Client: The target is a methyl-accepting chemotaxis protein from an unclassified Marinobacter, and the sequence may be only one domain of it.
Target sequence: MPINTAASLIQSIADQTNLLALNAAIEAARASEHGRGFAVVADEVRSLAQKTCGSTESIQKIITTLRSSAKDESLESVSKTSDSDQALEKITADLHGLTERFNA
Starting binder: SDEEQVRQLIIALLKEYLTDATAIKERWKKPVPAMSDGPDPDDPSVVVAKQMEELIEKAEKLLEEAENS

In silico complex, binder last:
């Protein structure tokens, strides 16, 4: 599966999770006293949505950077190739840090 | 390769999402609707629970495809 397709599908999941969090919060507010446990669950869904969305944005920026470097090759100078190598090293370091966060 | 490293980050994100989403789903099932007339598919809490399960299924499928790539 291409990484841009996978990132797009995760973004869809993150967006739907965010909508679910909103719906859960609305229902918790409507349920009053009977919904206090429901409110805790709604807040947990909201936290999950926010975390997922933030991580997905980071991944999409990395993918966009990788694809941008490839697109300019046919019309631009060779000097961009050197800058692309430095960008890839930075992206690799950022990916390593993000992997540690998710696996911890 | 950089694309493979991004794929591994995607896999890690999906695993974390599934862990958290599954825990939330189990807590959601905890309240018993003692004051309702019974299961109502249009009840907003039932709709929310169904939507959560659908998201878990989507994430599971995507994780499986990402791991098999």
Everything we say about structure and binding here is computed; none of it has been measured in an assay. The first round is E16->D, in the binder's first helix. What does it do?

Consultant: It is predicted to be neutral, so the starting design remains the best design so far. The binder's E16 lies near the target's K51 and F102 without making much of either. D16 forms a salt bridge with K51. Both side chains carry the same negative charge, and the new pairing probably adds little because it sits at the margin of the interface.

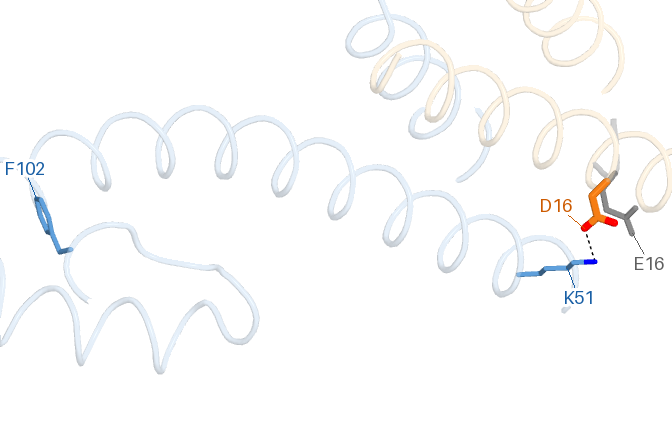
Close-up of E16->D near the target's K51 and F102, with the old side chain in gray, the new one in orange and the target's residues in blue. In every panel, a dashed line is a polar contact in that particular model; the text goes by what most predictions agree on, which may be fewer bonds.

Client: Next, four substitutions together: V6->K, L14->Q and R27->N in the first helix, and M52->L in the second.

Consultant: That combination is predicted to bind worse, and it is not carried forward. V6 sits on the target's I3 and I63. K6 still touches both, but its positive charge now lies close to the target's R67, which is also positive. L14 covers the target's I10, and Q14 hardly reaches it. R27 has a salt bridge with the target's E44, which N27 replaces with a hydrogen bond. L52 keeps M52's contact with the target's L20. A plausible reading is that polar groups suit this greasy surface poorly, but the round can't say which substitution costs the most.

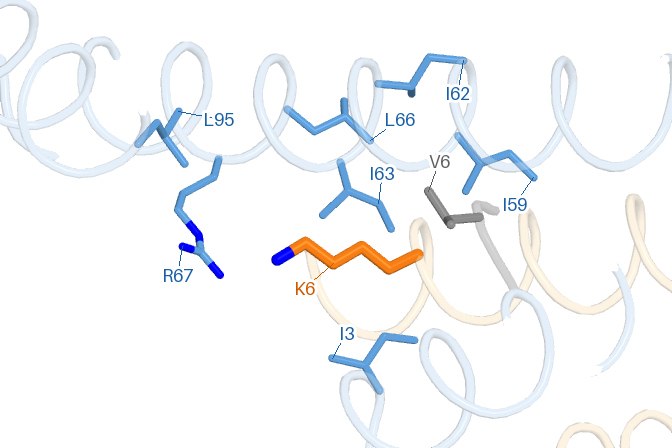
Close-up of V6->K, with the target's I3, I59, I62, I63, L66, R67 and L95.

Client: Another set of four on the starting design: R7->H, L14->M and Y17->R in helix one, and E65->V near the end of helix two.

Consultant: This one is predicted to be strongly deleterious, and the best design so far stays as it was. Before the change, R7 touches the target's I3 and hydrogen-bonds to the backbone of M1. L14 rests on the target's I10, and E65 lies against M1. Y17 does the most, nestling among the target's I13, T17, L48 and T52 with a hydrogen bond to T17. Afterwards the model gives no reliable placement for the binder, so there are no new contacts to interpret, and four simultaneous changes leave the blame open.

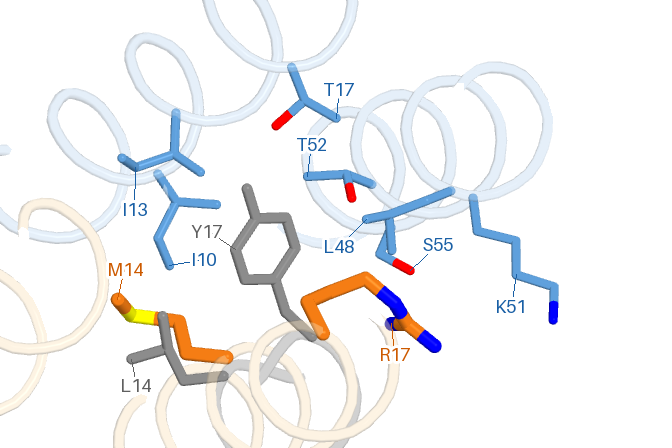
Close-up of Y17->R and L14->M, with the target's I10, I13, T17, L48, K51, T52 and S55.

Client: Then a single substitution in the middle of helix two: K58->L.

Consultant: Neutral, by prediction, so K58 stays. K58 lies along the target's I13 and hydrogen-bonds to Q16. L58 gives up both and meets the target's D94 and L95 instead, as the whole binder shifts. Elsewhere, L13 gains the target's T52 while L62 loses M1. Gains and losses seem to offset each other, though the contacts alone don't prove it.

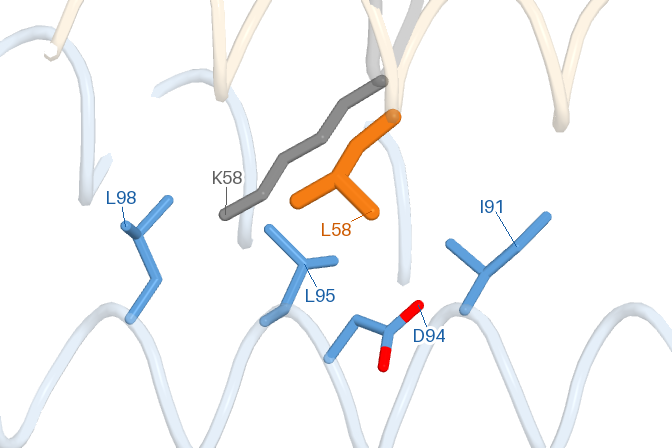
Close-up of K58->L, the old binder laid onto the new pose, with the target's I91, D94, L95 and L98.

Client: What about Y17->R by itself, in helix one?

Consultant: It is predicted to bind far worse, and Y17 is kept. As R17, the residue holds on to the target's T52 but loses I13, T17 and L48, along with the hydrogen bond to T17. The pose shifts too, and the binder's L13 and L14 both come away from the target's I10. Here the effect belongs to one residue. The likely reason is that a charged, flexible chain can't replace a broad aromatic ring in a largely apolar pocket.

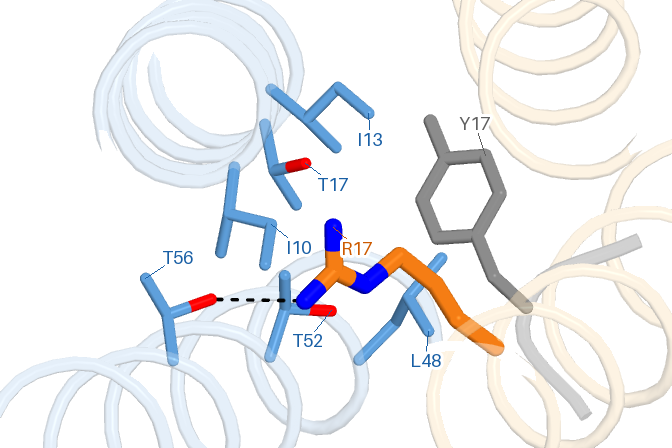
Close-up of Y17->R, with the target's I10, I13, T17, L48, T52 and T56.

Client: Now E3->K, close to the start of helix one. That reverses the charge.

Consultant: Even so, it is predicted to be neutral, and E3 remains. Both E3 and K3 lie against the target's I3. Since that partner is an uncharged side chain, the sign of the charge probably matters little; what the position supplies is simple coverage.

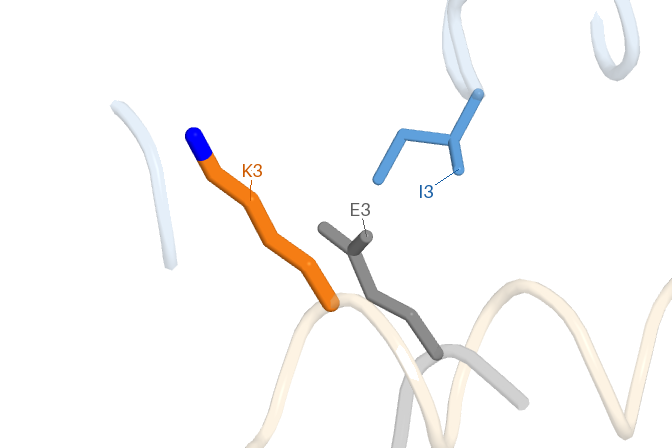
Close-up of E3->K beside the target's I3.

Client: Two substitutions to alanine next: K30->A late in helix one and E65->A late in helix two.

Consultant: The pair makes no real difference in the predictions, so neither is adopted. K30 has no steady contact with the target, and nor does A30. E65 touches the target's M1, and the much smaller A65 still does. The binder's L55 also picks up the target's L20. Nothing important appears to depend on either long charged chain, at least when both are removed together.

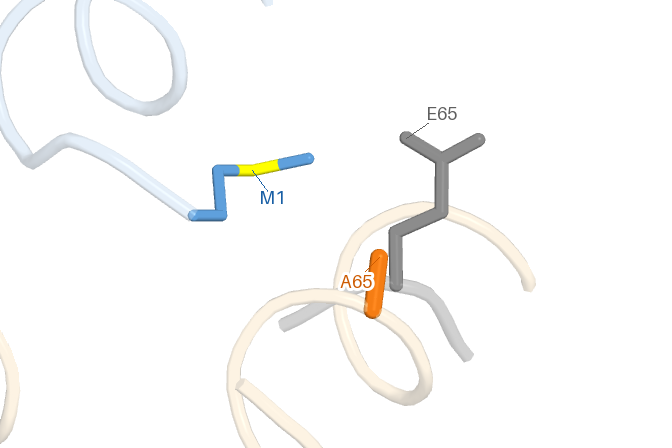
Close-up of E65->A beside the target's M1.

Client: The following round changes four positions in helix one: E3->V, V6->W, I10->M and R27->N.

Consultant: It is predicted to be strongly deleterious, and the starting design is still the best. The binder settles in a different pose altogether. V6 leaves the target's I3 and I63, and W6 ends up among L20, N23, A24, E27 and F38. I10, which had covered the target's I3, A6, I10 and I59, becomes M10 against F38, A42 and V45. V3 also moves to F38, and N27 has lost the salt bridge with E44. The bulk of W6 may not fit the original site, but with four changes that is only a possibility.

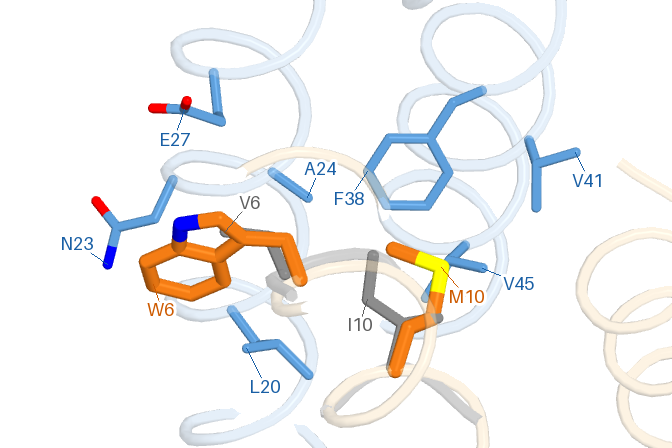
Close-up of V6->W and I10->M, the old binder laid onto the new pose, with the target's L20, N23, A24, E27, F38, V41 and V45.

Client: Two larger aromatic residues now: D2->Y at the start of helix one and Q51->W in helix two.

Consultant: Together they are predicted to be neutral, so D2 and Q51 stay. D2 sits on the target's L66; Y2 keeps that and adds T81. Q51 touches L20, while W51 spreads over L19, L20 and N23. More contact does not bring better predicted binding here, and the contacts don't explain why.

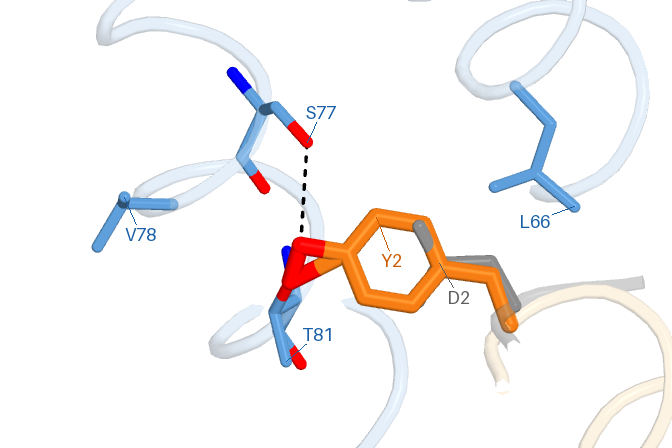
Close-up of D2->Y, the old binder laid onto the new pose, with the target's L66, S77, V78 and T81.

Client: I10->T alone, in helix one?

Consultant: Deleterious, according to the predictions, so I10 is retained. The binder's I10 is packed among the target's I3, A6, I10 and I59. T10 keeps only the target's I10, the pose shifts, and the binder's L62 lets go of A6. Threonine is smaller and more polar than isoleucine, so it probably fills this greasy site less well.

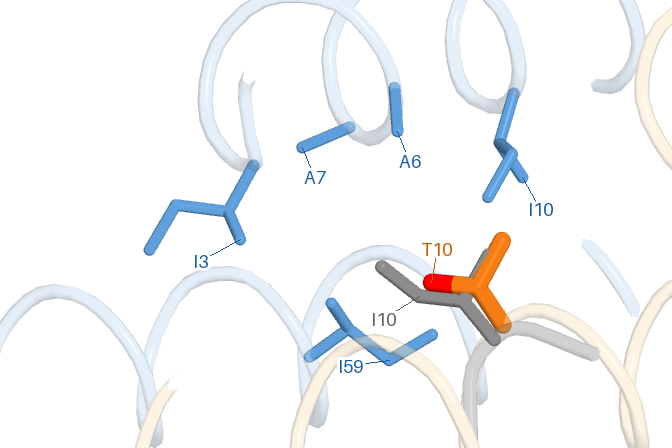
Close-up of I10->T, with the target's I3, A6, A7, I10 and I59.

Client: Four at once again: A12->V in helix one, with K58->S, L62->A and E65->T in helix two.

Consultant: The set is predicted to bind worse and is dropped. V12 gains the target's L95, where A12 had no steady partner. S58 still touches I13 but loses the hydrogen bond to Q16. L62 covers the target's M1, A6, L9 and I10, whereas A62 reaches only L9. T65 stays on M1, as E65 did. The shrinkage at 62 is the largest loss of contact and a reasonable suspect, but this round doesn't isolate it.

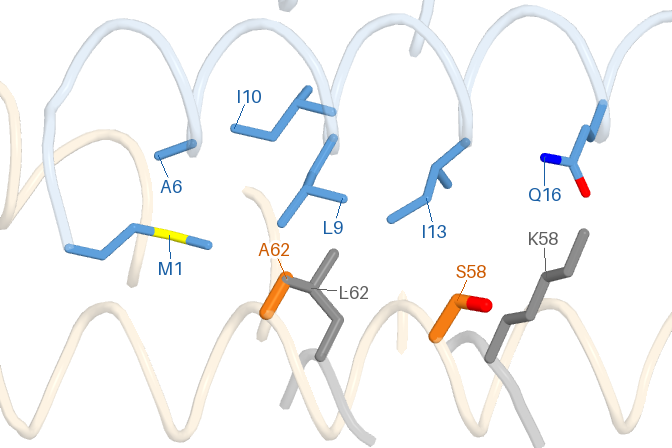
Close-up of L62->A and K58->S, with the target's M1, A6, L9, I10, I13 and Q16.

Client: Back to helix one, with L13->I and Y17->K.

Consultant: The pair is predicted to be strongly deleterious, and both original residues stay. L13 had touched the target's I10 and S55, and Y17 had its I13, T17, L48 and T52 site. The model gives no trustworthy placement afterwards. Losing the aromatic ring for a charged chain is a likely contributor, since Y17->R alone did badly, but the share due to I13 is unknown.

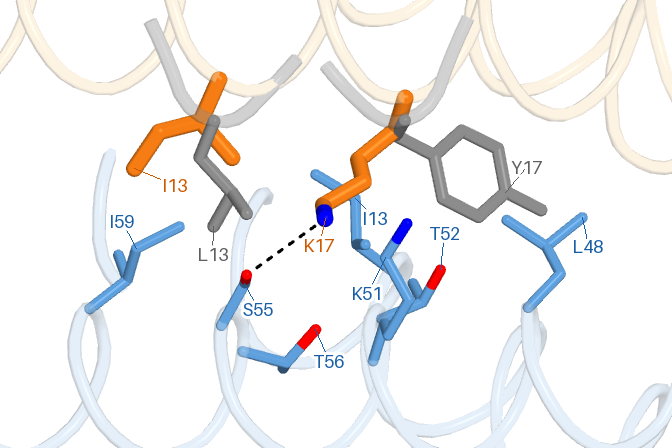
Close-up of Y17->K and L13->I, with the target's I13, L48, K51, T52, S55, T56 and I59.

Client: I24->M in helix one, together with E65->A in helix two?

Consultant: This pair is predicted to be beneficial, and it becomes the best design so far, with M24 and A65 carried forward. I24 lies on the target's E44, V45 and L48, and M24 keeps all three. A65 still touches M1. Nearby, the binder's R27 gains V41, and L55 gains L20. Methionine's longer, flexible chain may settle better here. E65->A was neutral alongside K30->A, which hints at position 24 as the source, but the two aren't separated.

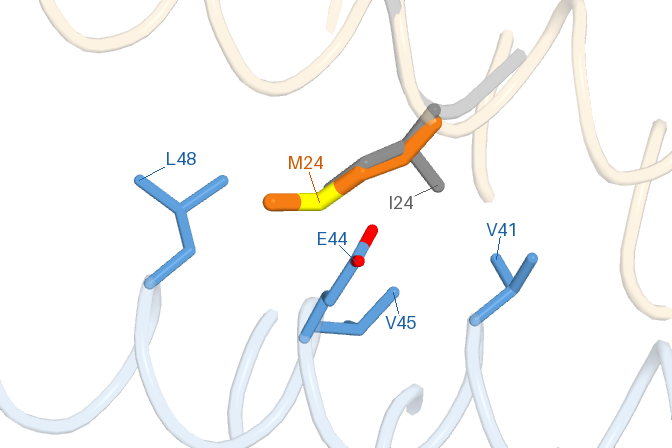
Close-up of I24->M, the old binder laid onto the new pose, with the target's V41, E44, V45 and L48.

Client: On that new design, Q51->N in helix two.

Consultant: Its predicted effect is neutral, and Q51 stays. Q51 rests on the target's L20, while the shorter N51 hardly reaches it. The binder's W28 gains E27. Position 51 seems to contribute little, which fits the neutral result when tryptophan was placed there alongside D2->Y.

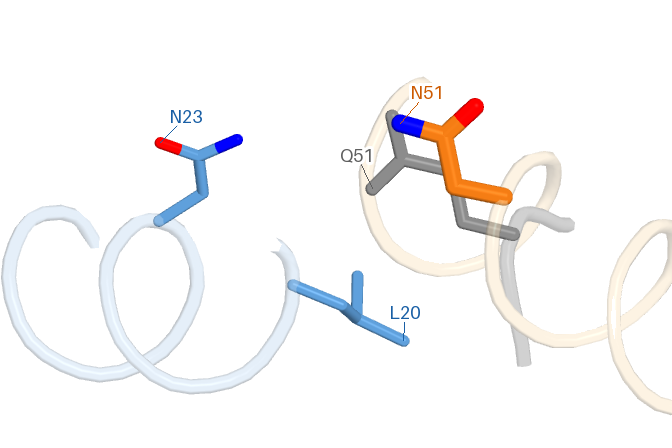
Close-up of Q51->N, with the target's L20 and N23.

Client: P31->I, at the far end of helix one?

Consultant: This substitution is predicted to bind better, and I31 joins the best design so far. P31 touches the target's F38; I31 touches F38 and G37. Not every neighbor gains: P44 loses E27, and the binder's D43 now sits near that same negative residue. Still, isoleucine offers more greasy surface to F38 than proline does, which is probably what helps.

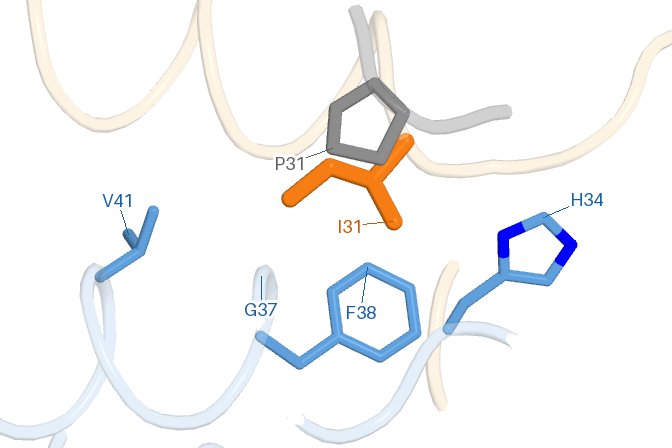
Close-up of P31->I, with the target's H34, G37, F38 and V41.

Client: Four more in helix one, on top of that: E16->R, Y17->F, D20->E and I31->L.

Consultant: The predictions call this strongly deleterious, so none of the four is kept. In the current best, E16 and D20 both form salt bridges with the target's K51. R16 has no steady contact, and E20 keeps L48 but not the salt bridge. F17 preserves Y17's packing on I13, T17, L48 and T52 without the hydrogen bond to T17. L31 holds the same G37 and F38 as I31. Losing the attraction to K51 may matter, but the round can't apportion the damage.

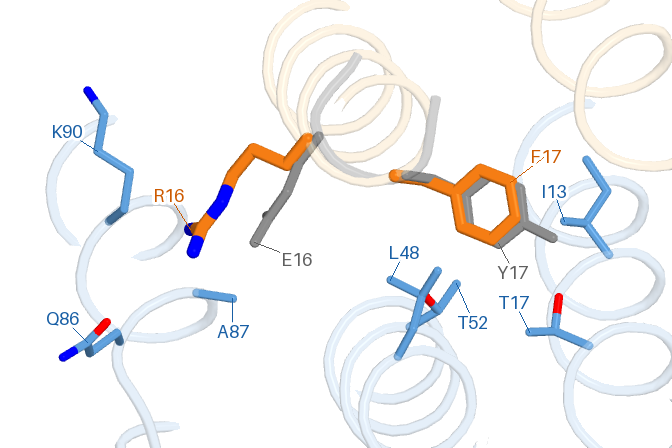
Close-up of Y17->F and E16->R, with the target's I13, T17, L48, T52, Q86, A87 and K90.

Client: D2->N at the start of helix one, with K58->Q in helix two?

Consultant: Neutral again in the predictions, and the best design so far is unchanged. N2 rests on the target's L66 just as D2 does. Q58 reproduces K58's contact with I13 and its hydrogen bond to Q16. With the contacts preserved, the loss of a charge at each position seems to make little difference.

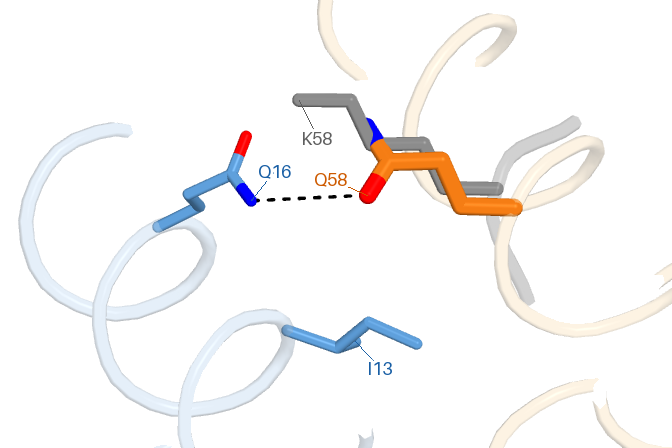
Close-up of K58->Q, with the target's I13 and Q16.

Client: And P33->R at the end of helix one, S36->D in the loop, and S45->M and A66->L in helix two?

Consultant: Together they are predicted to be beneficial, and all four are carried forward. Positions 33 and 36 have no steady contact with the target before or after. S45 and M45 both lie on E27 and F38, though M45 is larger and greasier. A66 touches nothing steadily, while L66 reaches the target's M1 and A6. P44 regains E27, while W28 loses it and V48 loses N23. The added apolar surface at 45 and 66 is a plausible cause, but no single substitution can take the credit.

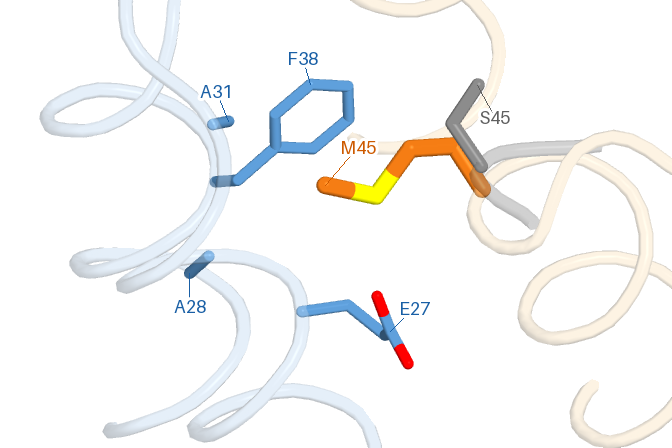
Close-up of S45->M, with the target's E27, A28, A31 and F38.

Client: Which design finishes on top, then?

Consultant: The one from that last round. It is predicted to bind far better than the start, and its modelled interface is confident. It carries I24->M, P31->I, P33->R, S36->D, S45->M, E65->A and A66->L.
Final binder: SDEEQVRQLIIALLKEYLTDATAMKERWKKIVRAMDDGPDPDDPMVVVAKQMEELIEKAEKLLEALENS

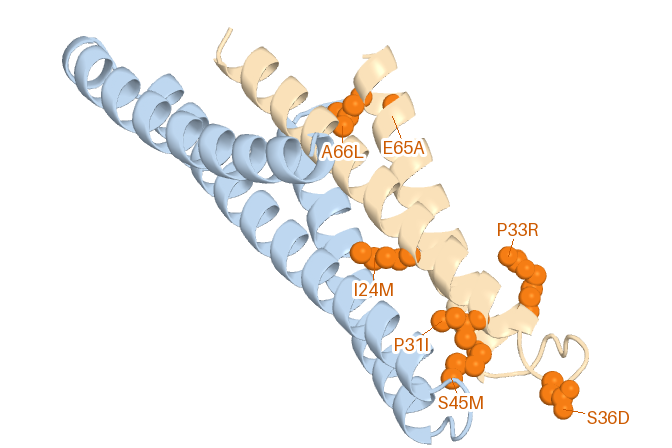
The whole final complex, with the target in pale blue, the binder in pale orange and the side chains that differ from the start as orange spheres.

Client: So what does this target want from a binder?

Consultant: The predictions favor a greasy face on both helices, with an aromatic residue at its center. Y17 is the clearest anchor: it fills the site formed by the target's I13, T17, L48 and T52, and arginine alone there is strongly deleterious. Phenylalanine keeps the packing but was tried only in a losing set, so the worth of the hydroxyl is unsettled.

I10 needs a bulky apolar side chain against the target's I3, A6, I10 and I59, since threonine alone is worse. V6, L13, L14 and L62 line the same greasy region, and every set that altered them did worse, though none was tested alone.

Near the target's F38, apolar bulk is favored: isoleucine at 31 helps by itself, and methionine at 45 arrives in a winning set. Methionine at 24 and leucine at 66 also come with gains, again in company. R27 faces the target's E44, and keeping its positive charge is prudent, as both sets with asparagine there did worse.

The edges are more forgiving. Positions 3 and 16 each tolerate a conservative or even charge-reversing swap, E3->K and E16->D, and 51 accepts asparagine. K58 can become leucine or glutamine without a predicted penalty. What to avoid is a charged chain in the site of Y17, a small or polar one in place of I10, and any assumption that more contacts must mean stronger predicted binding.